# A helical minibinder against ribosomal protein uL22

A phenylalanine juts from a helix of the target, offering an aromatic surface in a site otherwise rich in glutamates. The target is uL22, a protein of the bacterial large ribosomal subunit, and the binder is a minibinder of 67 residues. All structures and outcomes here come from computation, not from experiment.

Target sequence: MTSAKAITKYVRISPRKIRLAAGLIRNLPVEEASFQLQVANSKGGKLLKKTLDSAVANAETQHDLKREEMKVIEVRVDEGPRIKRARPRSRGSRHPIQKKTSHLTVVVGKE

Starting binder: SEEARREYVELRRQFFKHLRRGKKDAAKARRTLEKMKEREKNDPEAREILKERLPRWEKGLEFVENQ

Backbone model:
């Protein structure tokens, strides 16, 4: 199978938010997927587009594929570790703040 | 045929190139879309590739035209 992938780990955006953008691009030609992410104009969409661009570059290098002949084969959004933030001297009742993170995987291949 | 596929891929590339540039290139994107529609009419192989895709691409172009 002539495919390549890219992974962006420890993204400080929740899996739920990024999965919305991921749904826009599954099984689309790379050219159309890039447009859909541009139009969505979300932080998750921008990071997903960066990951898509990396996967495309890998496919160009590893398999000598042309961008215009590629499609998005797989988009996976996994839950990453949560990040705790220290709060300066919250008194009484404490509500620890945990920021959810995500890992993004994009696989592209010849259409 | 390989020739038909190559021409389809080139027209698709041109269409999304113009679409990414937004409203200023919308007329060029429209002309490219119309070329693809004409190929759909005249070439059964192109029609099979394009029949589900062109409505979606028309919708994207309309979004850009209305920005």
């Amino acid at each position: 199978m002539t495919s390549a992938k890219a992974i962006t780990k420890y993204v400080r955006i929740s899996p739920r938010k990024i999965r919305l953008a991921a749904g826009l691009i599954r099984n689309l030609p790379v050219e159309e997927a890039s447009f859909q992410l541009q139009v969505a104009n979300s932080k998750g969409g921008k990071l997903l587009k960066k990951t898509l661009d990396s996967a495309v570059a890998n496919a160009e290098t590893q398999h000598d594929l042309k961008r215009e002949e590629m499609k998005v084969i797989e988009v996976r959004v996994d839950e990453g570790p949560r990040i705790k933030r220290a709060r300066p001297r919250s008194r009484g009742s404490r509500h620890p703040i945990q920021k959810k993170t995500s890992h993004l995987t994009v696989v592209v291949g010849k259409e | 045929s390989e020739e038909a596929r190559r021409e389809y891929v080139e027209l698709r590339r041109q269409f999304f190139k113009h679409l990414r540039r937004g409203k200023k290139d919308a007329a060029k994107a429209r002309r490219t879309l119309e070329k693809m529609k004409e190929r759909e009419k005249n070439d059964p192989e192109a029609r099979e590739i394009l029949k589900e895709r062109l409505p979606r691409w028309e919708k994207g172009l309309e979004f850009v035209e209305n920005q």

That phenylalanine is target F35, and binder F16 and L19 (helix 1) and V64 (helix 3) gather around it. On the same target helix, E32 meets binder R56 and W57, and V39 meets binder F63. Binder V9, R12, R13 and R53 face the target loops that carry P29, E68 and E111.

## The acidic loops and the arginines facing them

Taken as a pair, R12F+R53A appears to strongly disfavor predicted binding. In the starting design, binder R12 rests against target P29, hydrogen-bonds to the backbone of E68 and forms a salt bridge with E111, which binder R53 also pairs with. The mutant has no reliable pose. Removing both positive partners of E111 is a plausible cause, and the starting design stays.

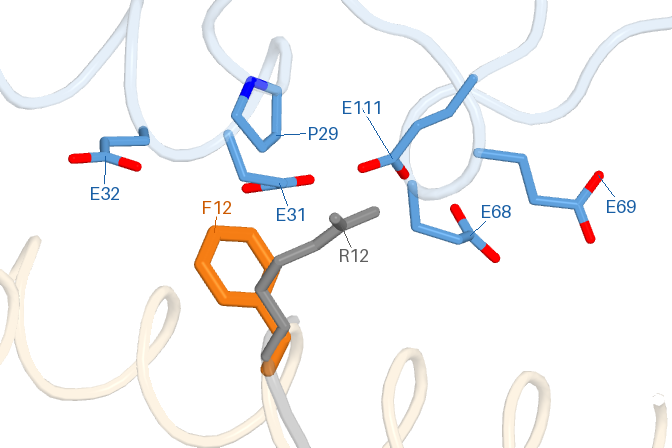
R12F overlaid on the earlier pose, with the old side chain gray, the new one orange, and target residues, including P29, E68 and E111, blue. The close-ups each come from a single predicted structure, whose polar contacts are dashed; the discussion ignores those that don't recur across predictions.

The predicted interface for R12N+E40Y+W57M+F63K is likely far worse than that of the starting design. Asparagine lacks the reach and charge of binder R12, methionine cannot replace the hydrogen bond from W57 to target E32, and lysine puts a charge where F63 meets target V39. Binder E40, on helix 2, has no steady contact to lose. The complex cannot be modelled with confidence, and the set is dropped.

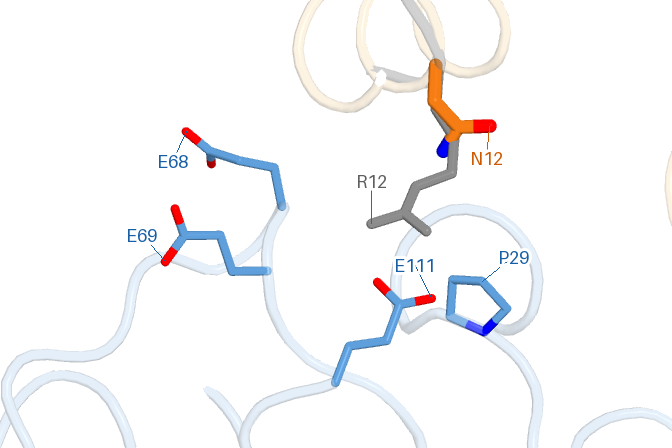
R12N overlaid on the earlier pose, near target P29, E68, E69 and E111.

## The target helix around F35 and Q38

R53K+G60Y is predicted to render the binder more potent. Binder G60 only grazes target F35, whereas Y60 lies against E32, F35 and Q36 and hydrogen-bonds to E32 and Q36. Binder K53 gives up the salt bridge to target E111, and R56 keeps its salt bridge to E32 but loses the packing. The tyrosine probably outweighs these losses by filling empty space. Both mutations are carried forward.

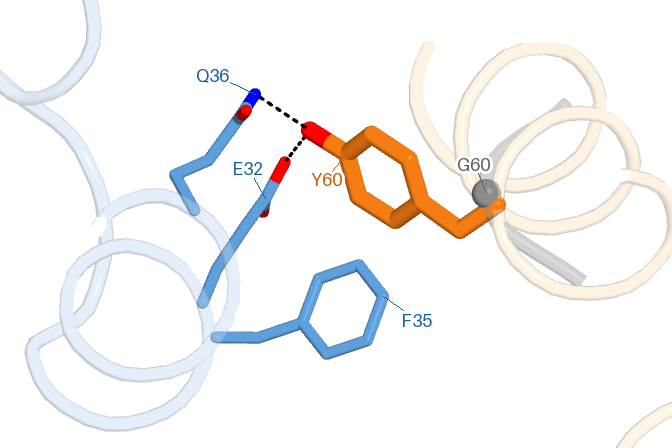
G60Y beside target E32, F35 and Q36.

Taken together, V9Y+R20E appears to favor binding in the model. On helix 1, binder Y9 reaches target E69, where valine touches E68. Binder E20 retains the backbone hydrogen bond to target Q38, now packs against that residue, and adds a hydrogen bond to S34. Reversing the charge may also suit the nearby target R67. Binder R5 loses a salt bridge to target E111, but this becomes the best design so far.

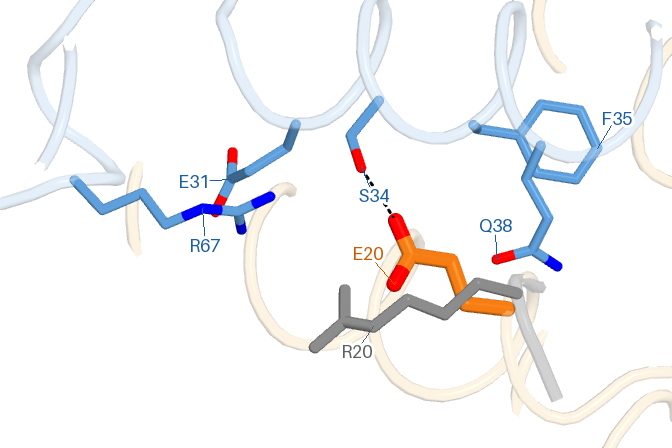
R20E among target E31, S34, F35, Q38 and R67.

For E20H+Y60V, the modelled interface is likely much poorer than that of the best design so far. Valine is too short to span target E32, F35 and Q36 as Y60 does, and it has no hydroxyl. Histidine replaces the carboxylate that bonds to target S34. No dependable pose emerges to separate the two effects, and neither mutation is kept.

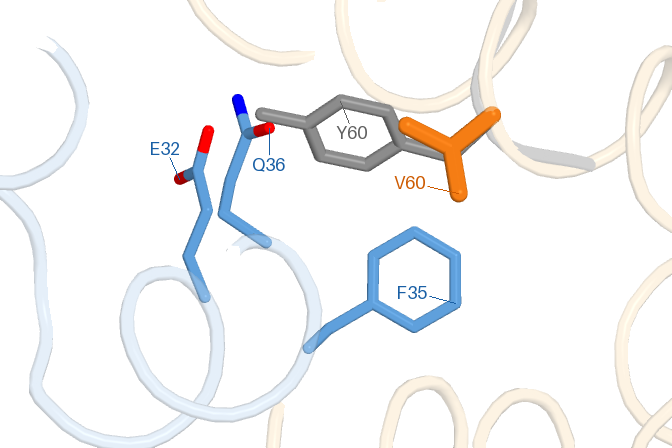
Y60V placed on the earlier pose, with target E32, F35 and Q36.

## Charged and aromatic contacts along both binder helices

Y9H+R12E+Y60L+F63K is expected to make the binder far less potent. Binder E12 loses the arginine's contacts, which by now include a salt bridge to target E31, and sets a negative charge near target E111. L60 touches only target F35, K63 leaves V39, and binder E20 lets go of S34 and Q38. A hydrogen bond from H9 to the target E68 backbone and a salt bridge from K53 to E111 apparently cannot compensate. The design is set aside.

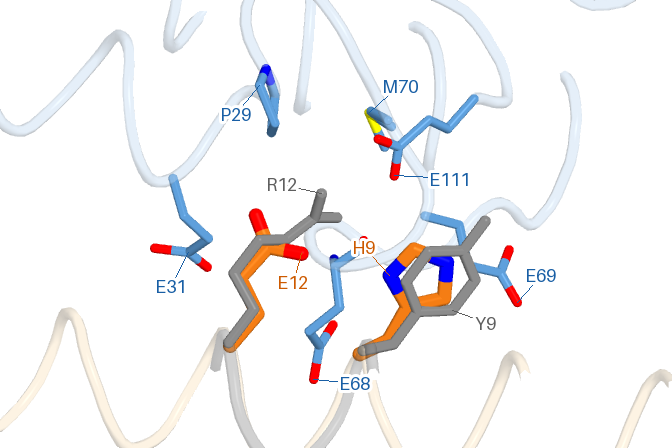
R12E and Y9H near target P29, E31, E68, E69 and E111.

In combination, F16Q+R56Q appears to weigh heavily against predicted binding. The ring of binder F16 covers target E31, E32 and F35, while R56 pairs with E32. Glutamine offers neither a broad nonpolar face nor a charge, which may explain why the mutant finds no convincing pose. Both original residues stay.

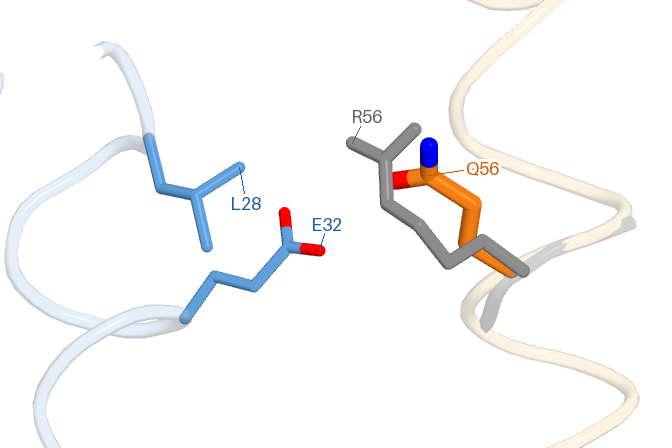
R56Q superimposed on the earlier pose, beside target L28 and E32.

The computed interface for E20D+W57V likely falls far below that of the best design so far. Aspartate keeps the charge of binder E20 but has less reach toward target S34 and Q38. Valine removes the indole that bonds to target E32, and it is a poorer helix former. The pose is uncertain, so these causes remain guesses, and the pair is discarded.

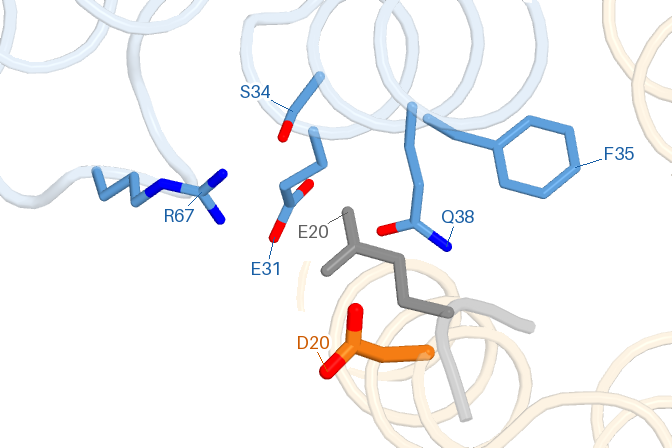
E20D on the earlier pose, with target S34, F35, Q38 and R67.

R12V+E20R renders the binder much less potent in the prediction. Valine cannot reproduce the salt bridges of binder R12 to target E31 and E111, or its hydrogen bond to E68. No reliable pose is found. Arginine at position 20 is compatible with the starting pose, so R12V is the likelier cause. Neither is retained.

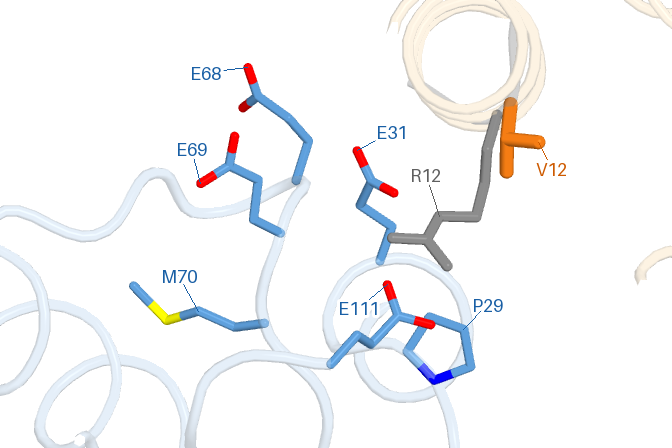
R12V overlaid on the earlier pose, among target P29, E31, E68 and E111.

Taken as a pair, R12T+Y60Q appears to sharply disfavor modelled binding. Threonine is short and neutral where binder R12 reaches the acidic loops, and glutamine can hydrogen-bond but has no ring to lay against target F35. The new contacts cannot be assigned with confidence, and the best design so far stands.

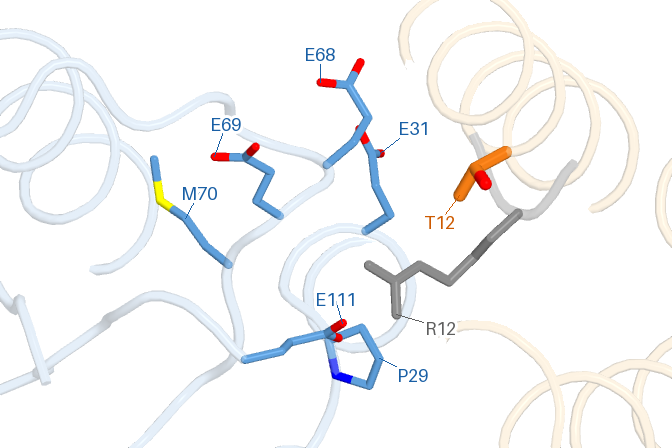
R12T with target P29, E31, E68 and E111.

## Binder helix 3 across from E32 and Q36

The predicted interface for K53D+W57Y is likely better than that of the best design so far. Binder position 53 has no steady contact before or after, and Y57 only brushes target E32, giving up the tryptophan's hydrogen bond. Elsewhere, binder Y9 gains contact with target E111 and E20 bonds to the backbone of F35, while R12 loses target E31 and binder E10 nears the like-charged E68. These mixed changes do not clearly explain the gain. Both mutations are carried forward.

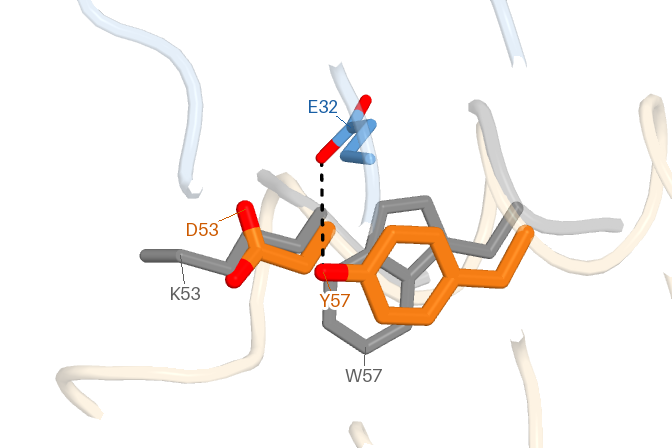
W57Y and K53D with target E32.

Y8L+Y9R+Y57M+Y60L is predicted to leave the binder far less potent. Of the tyrosines removed, binder Y8 has no steady contact and Y57 very little, but Y9 lies against target E69 and E111, and Y60 spans E32, F35 and Q36. The latter two losses probably matter most, though there is no trustworthy pose to check. The tyrosines stay.

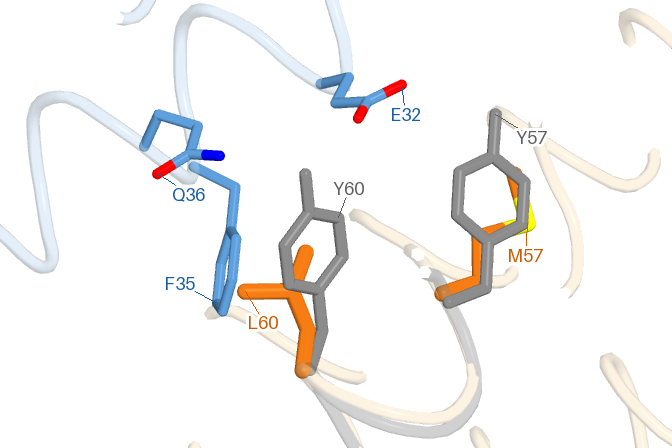
Y60L and Y57M placed on the earlier pose, beside target E32, F35 and Q36.

Taken together, Y60F+V64I appears to disfavor predicted binding. Binder F60 preserves the packing against target E32, F35 and Q36 but loses the hydrogen bonds, and I64 touches F35 as valine does. New contacts elsewhere, including a salt bridge from binder E20 to target K49, do not rescue the design. The missing hydroxyl is the natural suspect, although the bulkier isoleucine may contribute. The pair is not kept.

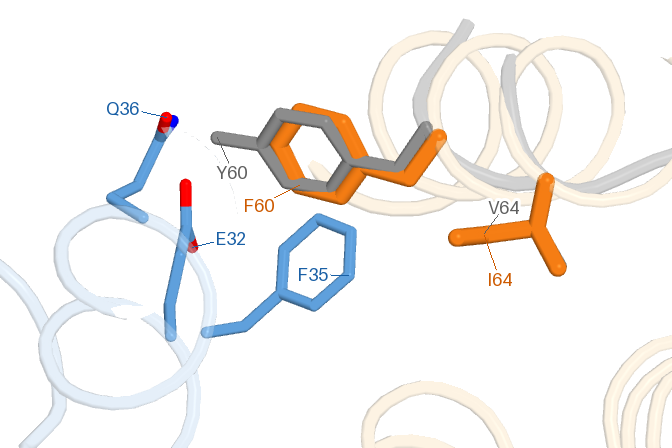
Y60F and V64I against target E32, F35 and Q36.

## Binder helix 1 and its surroundings

For R6K+R13A+T32I+E40Y, the modelled interface likely improves on the best design so far. Binder R13 leans on target E68, whereas A13 sits against E31. K6 just reaches target E69, and positions 32 and 40 on binder helix 2 still make no steady contact. Binder Y9 adds target E68, and E20 gains a salt bridge to K49. A small residue at 13 may let helix 1 settle more snugly, but its effect is not isolated. All four mutations are carried forward.

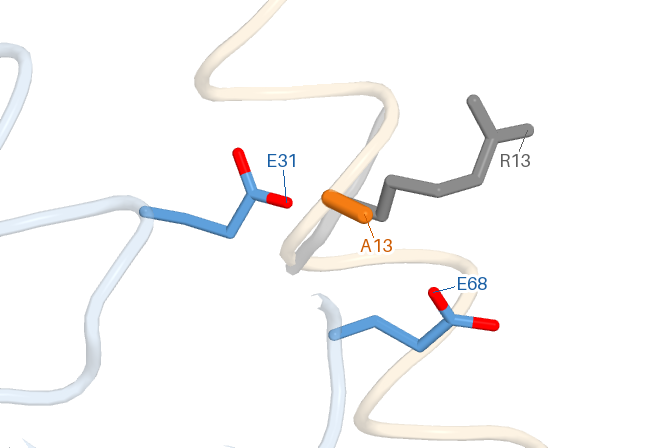
R13A with target E31 and E68.

F16N+L19K+E20P+Y60R is expected to render the binder much less potent. Binder F16, L19 and Y60 all touch target F35, and each becomes polar or charged. Proline removes the carboxylate that engages target S34 and K49, and may distort helix 1. No credible pose remains, and the set is dropped.

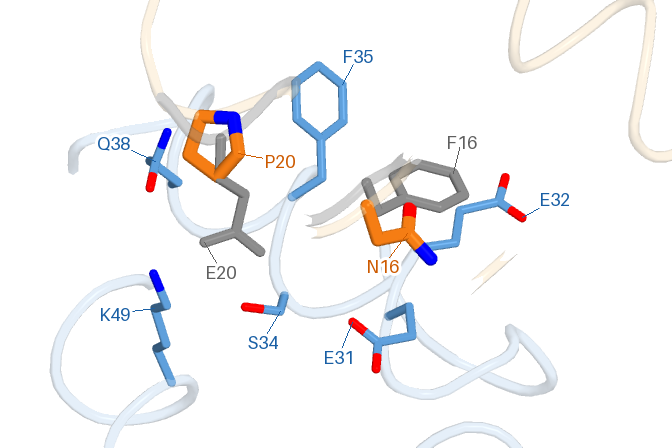
E20P and F16N on the earlier pose, among target E31, E32, S34, F35, Q38 and K49.

In combination, L19F+R56D appears to strongly disfavor computed binding. Aspartate puts a negative charge where binder R56 pairs with target E32, and phenylalanine may crowd the spot where L19 meets target F35. With the pose unresolved, either could be responsible, and neither is kept.

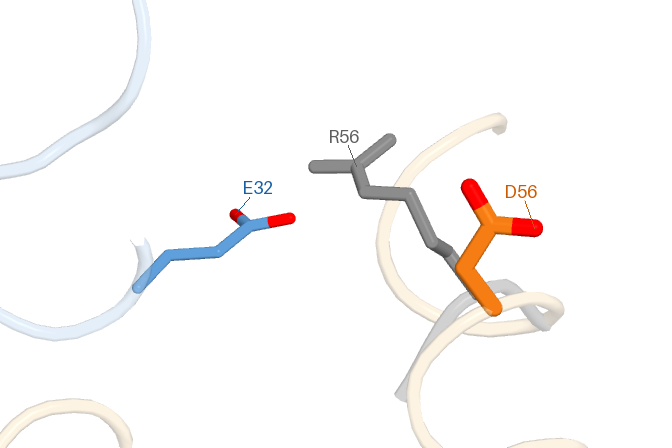
R56D superimposed on the earlier pose, next to target E32.

The predicted interface for Y9W+E20R is likely about equal to that of the best design so far. Binder W9 keeps the tyrosine's loop contacts, adds target K110 and hydrogen-bonds to E111, while binder E2 pairs with K110. R20 still lies along target S34, F35 and Q38 and trades the K49 salt bridge for one with E31. However, it loses the hydrogen bonds to S34 and F35 and sits near the positive target R67. Gains and losses may cancel, and Y9 and E20 stay.

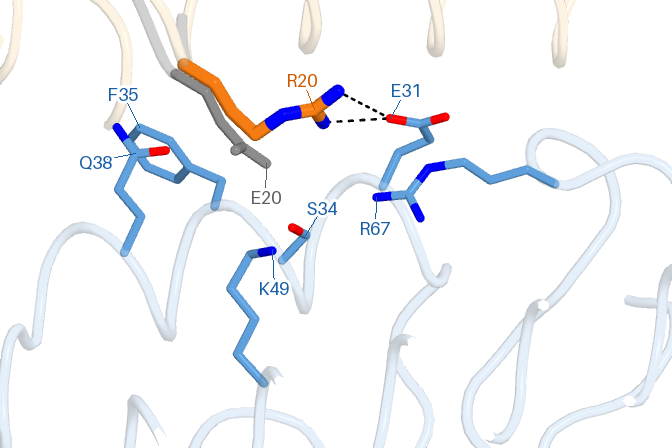
E20R among target E31, S34, F35, Q38, K49 and R67.

R12E+Y60L is predicted to make the binder far less potent. Glutamate would face target E111 with a like charge, and leucine cannot hydrogen-bond to target E32 or Q36. This mutant has no dependable pose, but the earlier design containing both mutations shows those same defects. The pair is discarded.

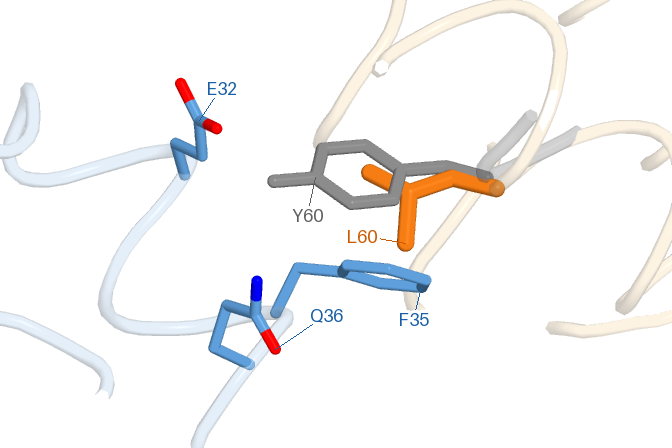
Y60L overlaid on the earlier pose, with target E32, F35 and Q36.

## The whole interface

The best design overall is R6K+V9Y+R13A+R20E+T32I+E40Y+R53D+W57Y+G60Y relative to the start. It is predicted to bind far better than the starting design, and its interface is modelled with confidence.

Final binder: SEEARKEYYELRAQFFKHLERGKKDAAKARRILEKMKERYKNDPEAREILKEDLPRYEKYLEFVENQ

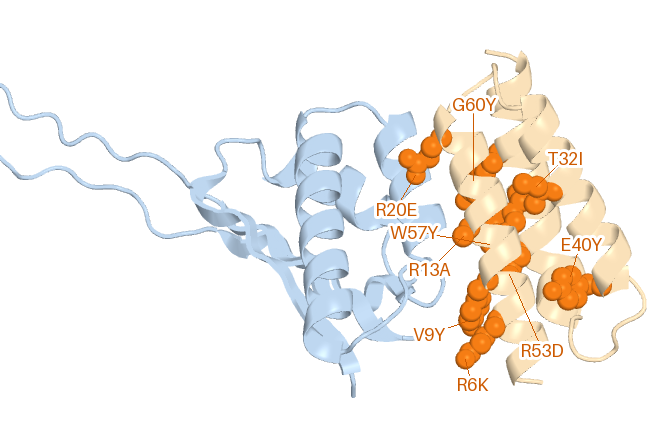
The final complex, with the target pale blue, the binder pale orange, and side chains that differ from the start as orange spheres.

The predictions favor a nonpolar cradle for target F35, built from binder F16, L19, Y60 and V64, with F63 against target V39. Tyrosine appears to suit position 60 because it combines a ring for packing with a hydroxyl for target E32 and Q36. Around this core, they favor arginine at 12 for target E111 and the E68 backbone, and arginine at 56 for target E32. Every design that replaces R12, F16, R56 or Y60 fares worse, though always with other mutations present.

At the edges, the favored designs have a large aromatic at binder position 9, alanine at 13, and glutamate at 20 reaching target S34, Q38 and K49, although arginine at 20 is tolerated alongside W9. Position 53 needs no positive charge, and 57 accepts tyrosine as well as tryptophan. The predictions argue against acidic residues at 12 or 56, polar replacements for F16 and L19, and nonaromatic side chains at 57 or 60.